The target is an acyl-CoA thioesterase from Actinomycetes, possibly one domain of a longer protein. The binder is an antibody Fv, with a heavy chain (HC) and a light chain (LC), each numbered sequentially from its first residue.

Target sequence: MLHHARFATLLDRGIDAYWRSKGYAVSASADVGDGLNVVRALTLTYHHPVTEVGEIFLWLWVRHLGTTSVQYGFRFVDGDGTTVFAEGTRTNVRIDPATMRPAPWSDAARADARELLGAEGSEAPELIRR

Starting design: VH: QVQLVESGGGLVKPGGSLRLSCAASGFTITNDEMSWVRQAPGKGLEWVGRIENEFDGYTTDYAAPVKGRFTFSRDDSKNTLYLQMSSLKTEDTALYYCTTEPQLYSKGSQARVYWGQGTLVTVSS VL: DIQMTQSPSSLSASVGDRVTITCRASQSISKYLNWYQQKPGKAPKFLIYANKPADGGVPSRFRGSGSGTDFTLTISSLQPEDFATYYCQQDYSTRLTFGQGTKVEIK

Computed backbone of the complex, before any changes:
Amino acid sequence: MLHHARFATLLDRGIDAYWRSKGYAVSASADVGDGLNVVRALTLTYHHPVTEVGEIFLWLWVRHLGTTSVQYGFRFVDGDGTTVFAEGTRTNVRIDPATMRPAPWSDAARADARELLGAEGSEAPELIRR
Amino acid sequence: QVQLVESGGGLVKPGGSLRLSCAASGFTITNDEMSWVRQAPGKGLEWVGRIENEFDGYTTDYAAPVKGRFTFSRDDSKNTLYLQMSSLKTEDTALYYCTTEPQLYSKGSQARVYWGQGTLVTVSS
Amino acid sequence: DIQMTQSPSSLSASVGDRVTITCRASQSISKYLNWYQQKPGKAPKFLIYANKPADGGVPSRFRGSGSGTDFTLTISSLQPEDFATYYCQQDYSTRLTFGQGTKVEIK
């Protein structure tokens, strides 16, 4: 059975994968693309247990995109999307690593985040664990 | 029914002040970035500035012609925006609209922007 | 700030005509160019978000296209209710800017 704390780790993996697919470094770095981000809030609702064997898919979208912040929506599902294992929201704040204060998204990074902007489940879910 | 209703416009002399309000109904503004847009008589649309929602701490940004003279605020509990104008100039004469910024809904296939009908500010001697 | 230049400033057309309005940005704005319709005495109406109709109430005759710096709004068959002023607006930057408008008049 998948431990409930592992969904937060899988979510990190999914968010990082999106930004890598856009050409950004996902580790902390100077303001090159999306820059340094910190988690401000996470909400997570567990609906169904997951075994170690089953595939898990992630639906990831952006609910709100602010000047310095982004709120992701997410849902972990099975392969046909009929079982929702967990869902919730996560708010990240972009940080200027030189000052450690909130900093605006670059226009390019804002545009890349806007590709996920929408109501829940607008794209096919992505395999996140085999 | 969704509405944005601006109020507080009127005639004012150069150097004067006015406070505009924008009351929302039929939706809550809590999750919206909000803008003010003005239109001088017979002219095009001009962005005046924006106020962020709670996620960005209600920070503000202003168009250059009004920076330092206009101040935005919002009271999400009253579902209302405010625009405090000071040091008004004749070139500030316009119909002032409040708007939401584009926000996707309905599975990310649609976007919406709400506009009020505007409140007229006339700055004249 | 990003400057938006619309062309033409005005045009005359007949019902049924295909109408094309262009909008040029002073720098690349990716696809993040919106279109509004404004009739006299009315608030602007949101038509196009990033080349897509804003909602299902937008008639299919309105189509946005473009990326980078050059964008068009096309009305495939002009209707009597389409005589209005049209504005482009970029929201690539958080500092929004509008084009000067294009007035579409009845011929």

How does the starting design sit on the target? Its modelled placement is too uncertain to say which residues touch. Structures and binding effects alike are computed here, not measured, and whether any of these designs really binds is unknown.

## Round 1: HC D56→I, HC K107→L, LC Y32→Q

These substitutions fall in CDR-H2, CDR-H3 and CDR-L1. The old residues have no dependable contacts to list. What happens to binding in the triple variant?

Prediction: It likely goes down, and the starting design remains the incumbent. The variant has no trustworthy placement either, so contacts cannot explain the drop. All three substitutions remove a charge or an aromatic ring, but none can be singled out.

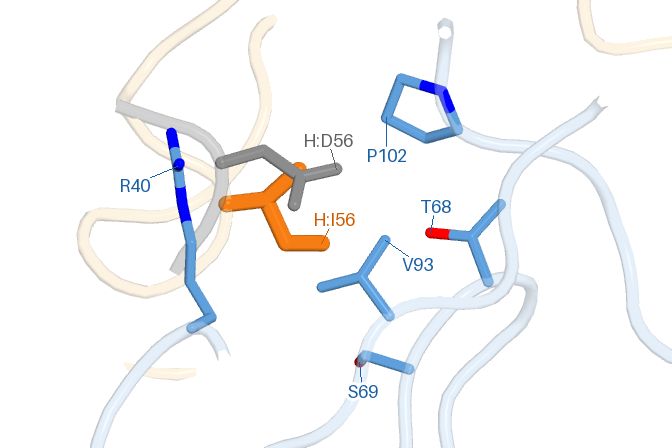
Close-up of HC D56→I, the old binder laid onto the new pose, with the old side chain gray, the new one orange and target residues such as R40, T68 and S69 blue. Here and below, any dashes link polar atoms that lie close in one sampled model; the description keeps to bonds found in a majority of the models.

## Round 2: HC Q103→S

Q103 sits in CDR-H3, again with no reliable contact known. Is Q103→S an upgrade over the incumbent for binding?

Prediction: Yes, it's an upgrade, and S103 is carried forward. The new serine makes no lasting contact with the target, so any benefit is probably indirect; the contacts don't show how it arises.

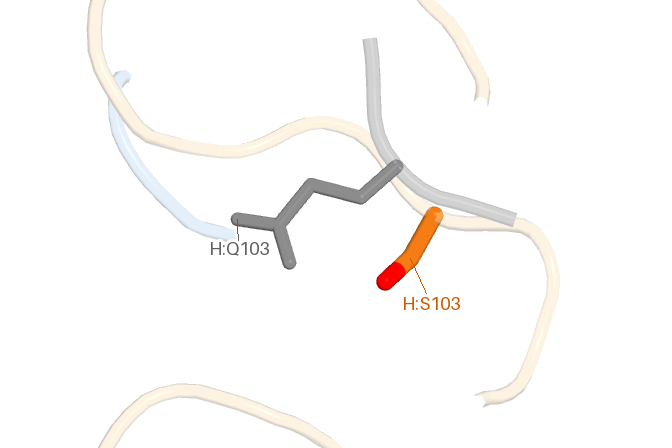
Close-up of HC Q103→S, the old binder laid onto the new pose, with no target residue close enough to be drawn.

## Round 3: HC F55→L, HC D56→Y, HC Y105→D, LC Y32→H

In the incumbent's modelled pose, HC F55 rests against target H64 and Q71. HC D56 lies along G66 and T68, and its side chain hydrogen-bonds to T68, S69 and the backbone of T67, T68 and S69. HC Y105 grazes R63, and LC Y32 covers R114. Would the quadruple variant outcompete the incumbent for the target?

Prediction: No, plausibly it would lose by a wide margin, so the incumbent stays. No reliable pose remains. Losing the negative charge of D56 may contribute, but four substitutions came together and the blame cannot be divided.

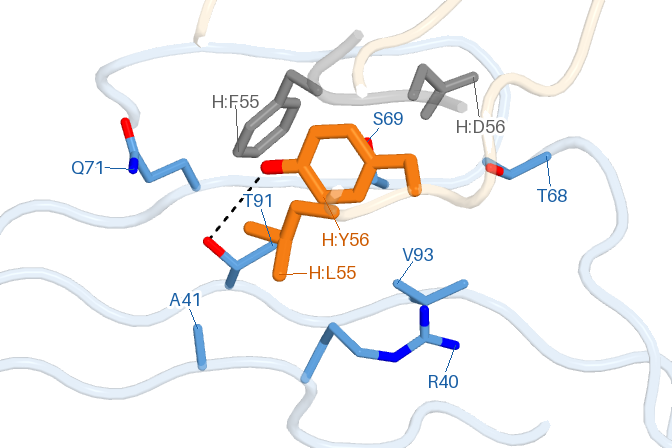
Close-up of HC D56→Y and HC F55→L, with target residues including R40, S69, Q71 and T91.

## Round 4: HC E33→D, HC R50→S, HC F55→L, LC Y92→H

HC E33, in CDR-H1, hydrogen-bonds to target H64. HC R50 brushes T67, and HC F55 rests against H64 and Q71. LC Y92, in CDR-L3, lies against D107 and A111, while its backbone hydrogen-bonds to R110. What happens to binding in this variant?

Prediction: It likely goes down, and far down; the incumbent stays. The pose is again unreliable, so the contacts don't reveal which substitution does the damage.

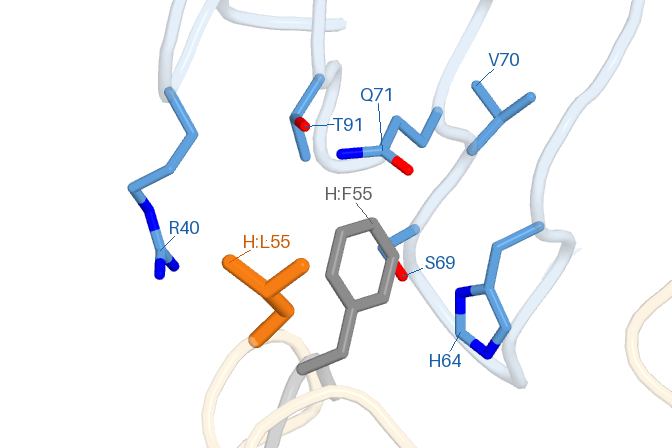
Close-up of HC F55→L, with target residues including R40, H64, S69 and Q71.

## Round 5: HC E52→L, HC L104→A, HC Y105→I

HC E52, in CDR-H2, lies against target T67 and hydrogen-bonds to it. In CDR-H3, L104 covers L117 and Y105 grazes R63. Is this triple substitution an upgrade over the incumbent for binding?

Prediction: No, it's a large downgrade, and the incumbent stays. No new contacts can be trusted. Alanine offers little greasy surface to cover L117, which may be part of the cost, though the three effects are not separated.

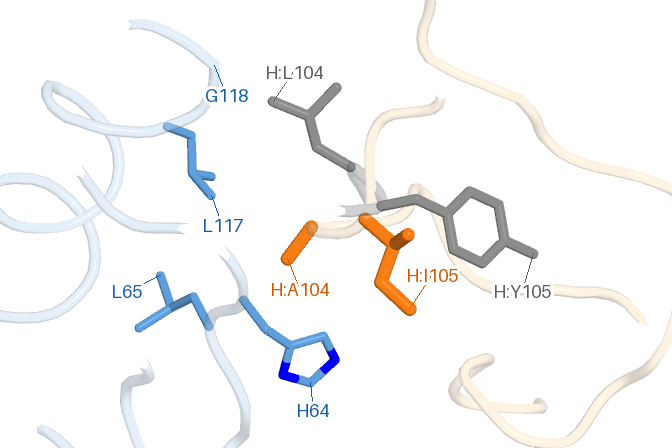
Close-up of HC L104→A and HC Y105→I, the variant laid onto the earlier design's pose, with target residues H64, L65, L117 and G118.

## Round 6: HC F55→L, HC S106→P, LC S30→R

HC F55 rests against target H64 and Q71. HC S106 pairs backbone to backbone with R63, and LC S30, in CDR-L1, has no lasting contact. Would this variant outcompete the incumbent for the target?

Prediction: Yes, plausibly it would, and all three substitutions are carried forward. L55 now lies against S69 and T91, with its backbone hydrogen-bonded to R40. P106 makes no steady contact. R30 covers A111 and forms a salt bridge with D112. LC Y32 gains a hydrogen bond to the A111 backbone, while LC Y92 loses its backbone bond to R110. The opposite charges of R30 and D112 probably help, but the gain belongs to the set.

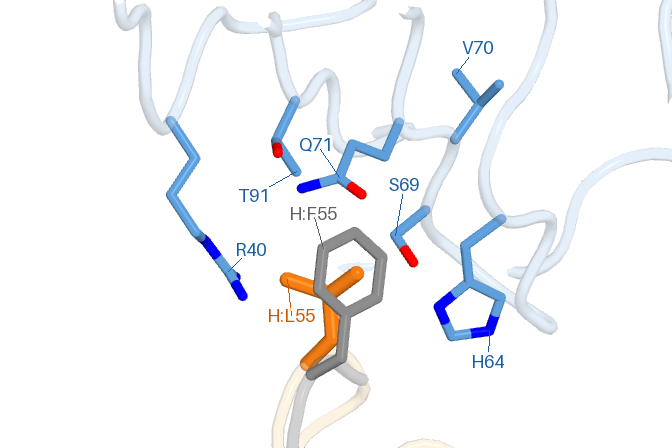
Close-up of HC F55→L, with target residues including R40, H64, S69 and T91.

## Round 7: LC R30→N

LC R30 covers target A111 and holds a salt bridge with D112. What happens to binding in the R30→N variant?

Prediction: It likely goes down, so R30 stays. N30 only grazes A111. Asparagine is shorter and uncharged, so it cannot replace the salt bridge. As the only substitution here, it links the predicted loss directly to this position.

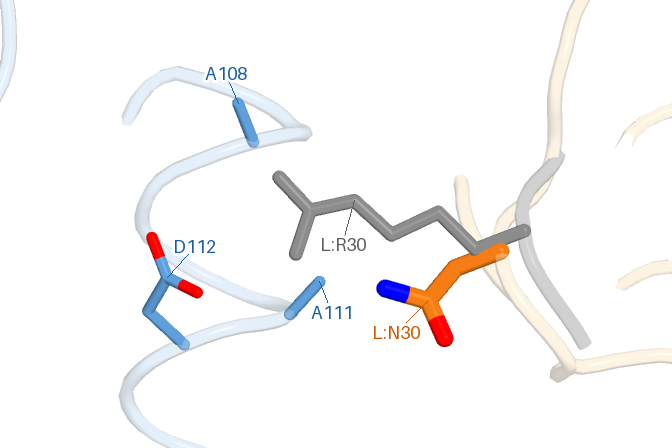
Close-up of LC R30→N, with target residues A108, A111 and D112.

## Round 8: HC R50→F, HC Y105→F, HC K107→A, LC Y32→V

HC R50 brushes target T67, HC Y105 touches L117 lightly, and HC K107 sits near the like-charged R75. LC Y32 lies against A111 and R114, and its side chain hydrogen-bonds to the A111 backbone. Is this quadruple substitution an upgrade over the incumbent for binding?

Prediction: No, it's a severe downgrade, and the incumbent stays. The pose cannot be trusted. Valine lacks the ring and hydroxyl of Y32, a likely handicap, but it shares the blame with three other substitutions.

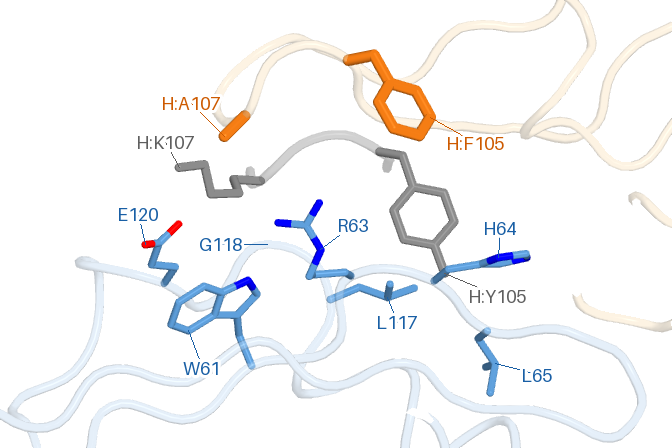
Close-up of HC K107→A and HC Y105→F, the variant laid onto the earlier design's pose, with target residues including R63, L117, G118 and E120.

## Round 9: HC E33→D, HC E52→G, HC G57→D, HC K107→G

HC E33 hydrogen-bonds to target H64, and HC E52 both touches and hydrogen-bonds to T67. HC G57 has no lasting contact, and HC K107 faces the like charge of R75. Would this variant outcompete the incumbent for the target?

Prediction: Yes, plausibly it would, and all four substitutions are carried forward. D33 keeps the bond to H64, while G52 drops its contact with T67. D57 comes near R40, and G107 grazes G118. HC R50 gains a hydrogen bond to T67, and L55 gains contact with Q71 and a backbone bond to S69. Negative D57 near positive R40 may help, though the set is not dissected.

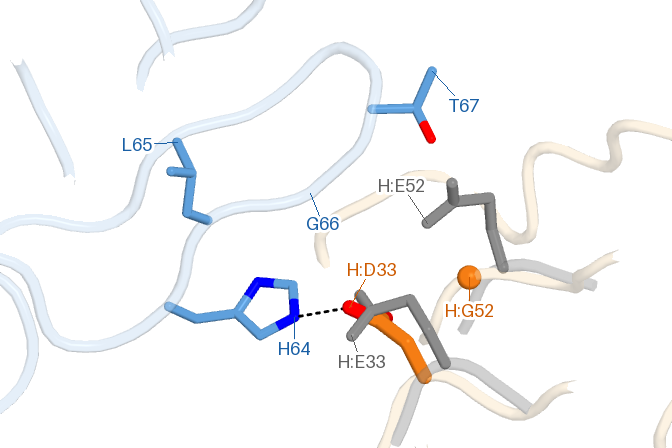
Close-up of HC E33→D and HC E52→G, with target residues H64, L65, G66 and T67.

## Round 10: HC N53→A, HC L104→Y, LC Y92→F

HC N53, in CDR-H2, touches and hydrogen-bonds to target H64, while HC L104 grazes L117. LC Y92 lies against D107 and A111, its side chain hydrogen-bonded to the A108 backbone. What happens to binding in this variant?

Prediction: It likely goes down, and the incumbent stays. A53 has no steady contact. Y104 covers L117 and gains a hydrogen bond to R114. F92 keeps D107 and A111 but loses the A108 bond. HC L55 loses Q71 and HC T59 loses T67. Alanine and phenylalanine side chains cannot hydrogen-bond as the originals do, a possible shared cause.

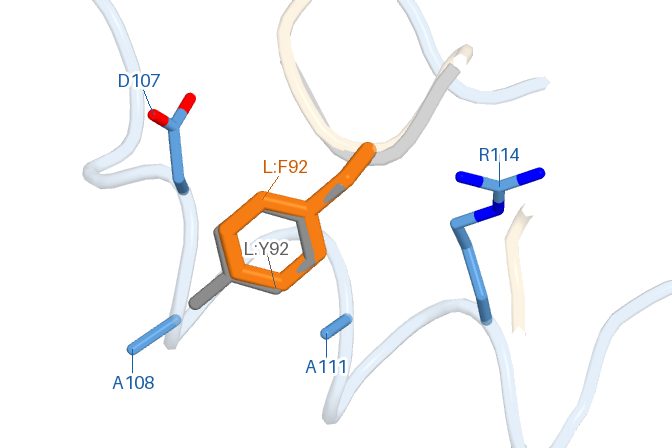
Close-up of LC Y92→F, with target residues D107, A108, A111 and R114.

## Round 11: HC R112→V

HC R112, in CDR-H3, has no steady contact with the target. Is R112→V an upgrade over the incumbent for binding?

Prediction: No, it's a sideways move, and the incumbent keeps R112. V112 has no steady contact either, which fits a position that matters little to the interface.

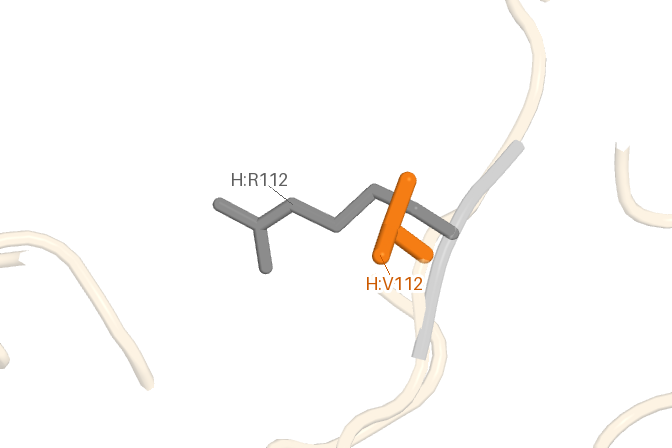
Close-up of HC R112→V, with no target residue close enough to be drawn.

## Round 12: LC Y92→S

LC Y92 still lies against target D107 and A111 and hydrogen-bonds to the A108 backbone. Would the Y92→S variant outcompete the incumbent for the target?

Prediction: No, plausibly it would lose heavily, so Y92 stays. S92 merely grazes R110, although LC R30 gains a salt bridge with E115. Serine is small and has no ring, so it probably cannot cover the same surface. Here the large predicted loss traces to one position.

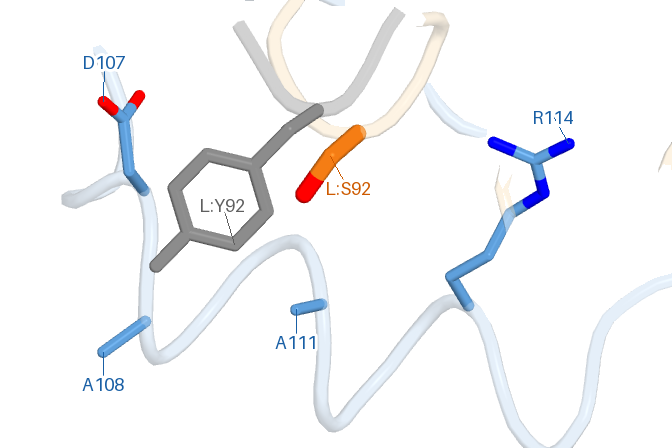
Close-up of LC Y92→S, with target residues D107, A108, A111 and R114.

## Round 13: HC G107→E, LC D91→F, LC Y92→L

HC G107 grazes target G118. LC D91, in CDR-L3, forms a salt bridge with R114 and a backbone hydrogen bond to it. LC Y92 has the contacts described in the previous round. What happens to binding in this variant?

Prediction: It likely goes down sharply, and the incumbent stays. E107 lies against the like-charged E120. F91 covers R114 and keeps the backbone bond, but its uncharged ring cannot keep the salt bridge, a likely cost. L92 retains only A111. LC R30 gains a salt bridge with E115. The three effects remain entangled.

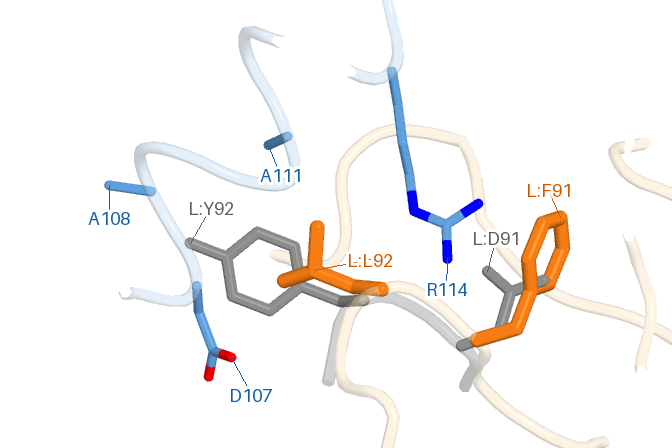
Close-up of LC Y92→L and LC D91→F, with target residues D107, A108, A111 and R114.

## Round 14: LC Y92→R

LC Y92 again contributes its contacts with target D107 and A111 and its bond to the A108 backbone. Is Y92→R an upgrade over the incumbent for binding?

Prediction: No, it's a large downgrade, and Y92 stays. No reliable pose shows where R92 goes. Arginine is long but not aromatic, so length alone probably does not replace tyrosine.

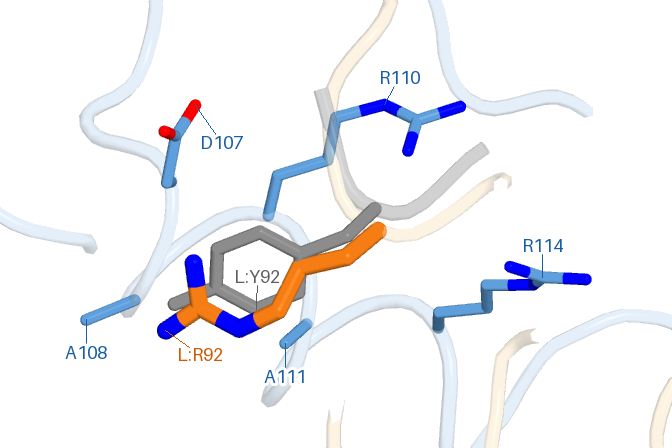
Close-up of LC Y92→R, with target residues including D107, A108, R110 and A111.

## Round 15: HC D33→E, HC L55→F, LC R30→S

HC D33 hydrogen-bonds to target H64. HC L55 rests against H64 and Q71, with backbone bonds to R40 and S69. LC R30 covers A111 and pairs with D112. Would this variant outcompete the incumbent for the target?

Prediction: No, plausibly it would lose by a wide margin, and the incumbent stays. E33 shifts to G66 and T67, hydrogen-bonding to T67's side chain and backbone. F55 lies against R40 and T91, while S30 has no steady contact. LC D91 gains a backbone bond to R110 and LC T94 touches T67, but HC T59 loses T67. Uncharged serine cannot pair with D112, which probably contributes.

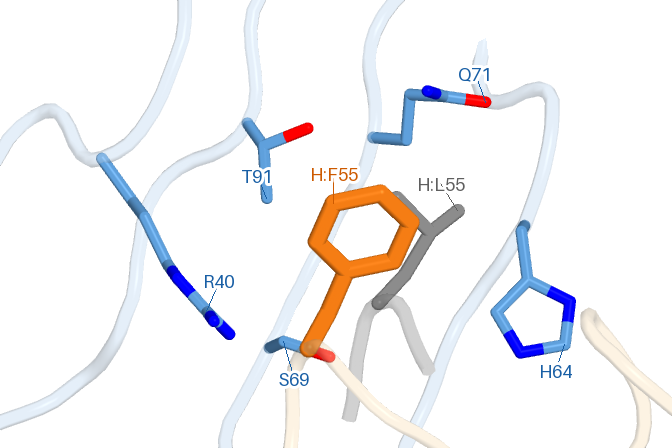
Close-up of HC L55→F, with target residues R40, H64, S69, Q71 and T91.

## Round 16: HC N53→T, HC L104→F, HC G108→D, LC Y92→L

HC N53 touches and hydrogen-bonds to target H64. HC L104 and G108 graze L117 and G118, respectively. LC Y92 covers D107 and A111 and bonds to the A108 backbone. What happens to binding in this variant?

Prediction: It likely goes down by a large amount, and the incumbent stays. T53 only brushes H64, F104 covers L117 and G118, and D108 grazes A119. L92 keeps D107 alone. HC L55 loses its backbone bond to S69, and HC T59 loses T67. Leucine has neither ring nor hydroxyl, a plausible part of the loss.

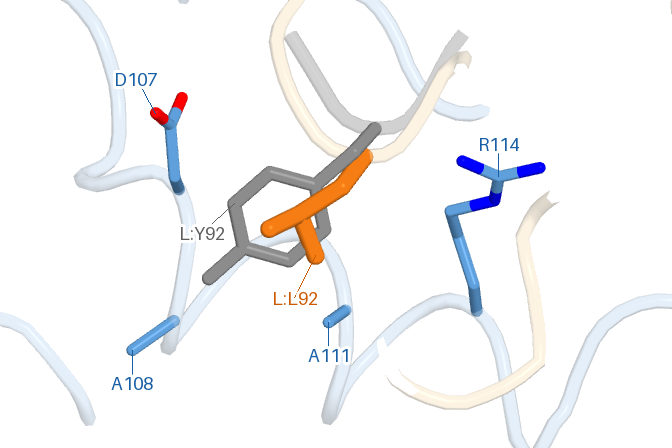
Close-up of LC Y92→L, with target residues D107, A108, A111 and R114.

## Round 17: HC L104→V, HC Y105→K, HC V113→Q

HC L104 grazes target L117, while HC Y105 and V113, also in CDR-H3, have no steady contact. Is this triple substitution an upgrade over the incumbent for binding?

Prediction: Yes, it's an upgrade, and all three substitutions are carried forward. V104 now rests against L117, K105 grazes G118, and Q113 still has no steady contact. Greasy valine suits greasy L117, a possible contributor, but the gain is not assigned to any one substitution.

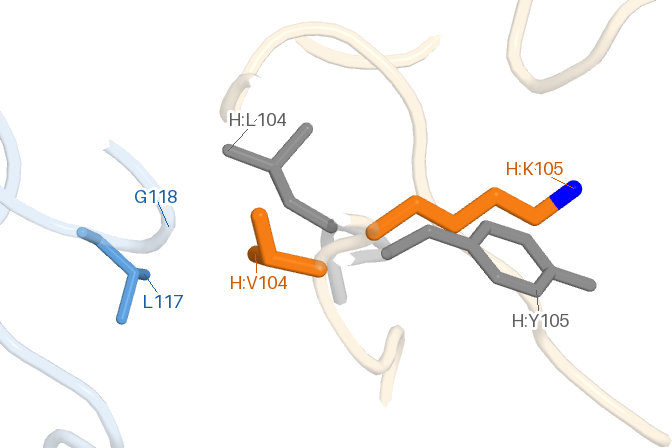
Close-up of HC L104→V and HC Y105→K, with target residues L117 and G118.

## The overall best

Which design finishes best? The variant from Round 17, predicted to bind far better than the starting design, and with a confidently modelled interface.

Final design: VH: QVQLVESGGGLVKPGGSLRLSCAASGFTITNDDMSWVRQAPGKGLEWVGRIGNELDDYTTDYAAPVKGRFTFSRDDSKNTLYLQMSSLKTEDTALYYCTTEPSVKPGGSQARQYWGQGTLVTVSS VL: DIQMTQSPSSLSASVGDRVTITCRASQSIRKYLNWYQQKPGKAPKFLIYANKPADGGVPSRFRGSGSGTDFTLTISSLQPEDFATYYCQQDYSTRLTFGQGTKVEIK

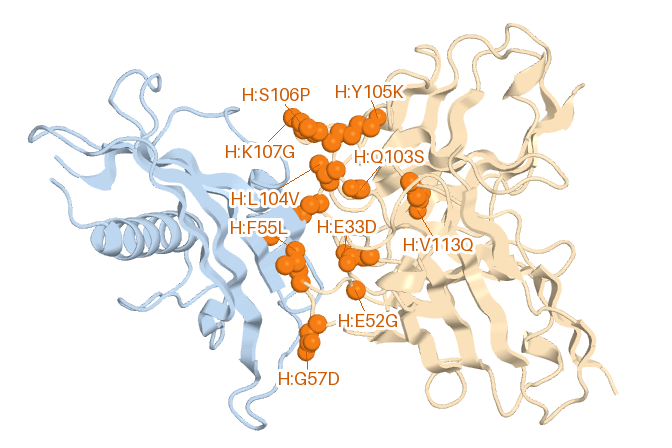
The whole final complex, with the target pale blue, the binder pale orange and the side chains that differ from the start shown as orange spheres.

## What does this target want from a binder?

On the target's 107–115 stretch, the predictions favor an aromatic side chain with a hydroxyl at LC 92. Serine or arginine there is costly even alone, and histidine, phenylalanine and leucine appear only in losing sets. They also favor a positive charge at LC 30 to meet D112: asparagine alone weakens predicted binding. Keeping tyrosine at LC 32 and aspartate at LC 91, near R114, looks prudent, though their replacements were never tested alone.

Around H64 to S69, the predictions favor small polar or acidic side chains in the heavy chain: D33 and N53 for H64, and D56 for the T67–S69 stretch. R50 also bonds to T67, and D57 forms a salt bridge with R40 in the final model. L55 works in this setting, but F55→L appears in both losing and winning sets, so its own effect is unsettled.

Near L117 and G118, the predictions favor modest CDR-H3 residues: V104 against L117, with G107 and G108 pairing through their backbones with G118. Larger aromatic residues at 104, and acidic ones at 107 or 108, appear only in losing sets, which is a caution and not proof.

What is best avoided? Above all, giving up the LC Y92 ring or the LC R30 charge. More contacts at one position do not guarantee stronger predicted binding, and a residue far from the target, like HC R112, may hardly matter.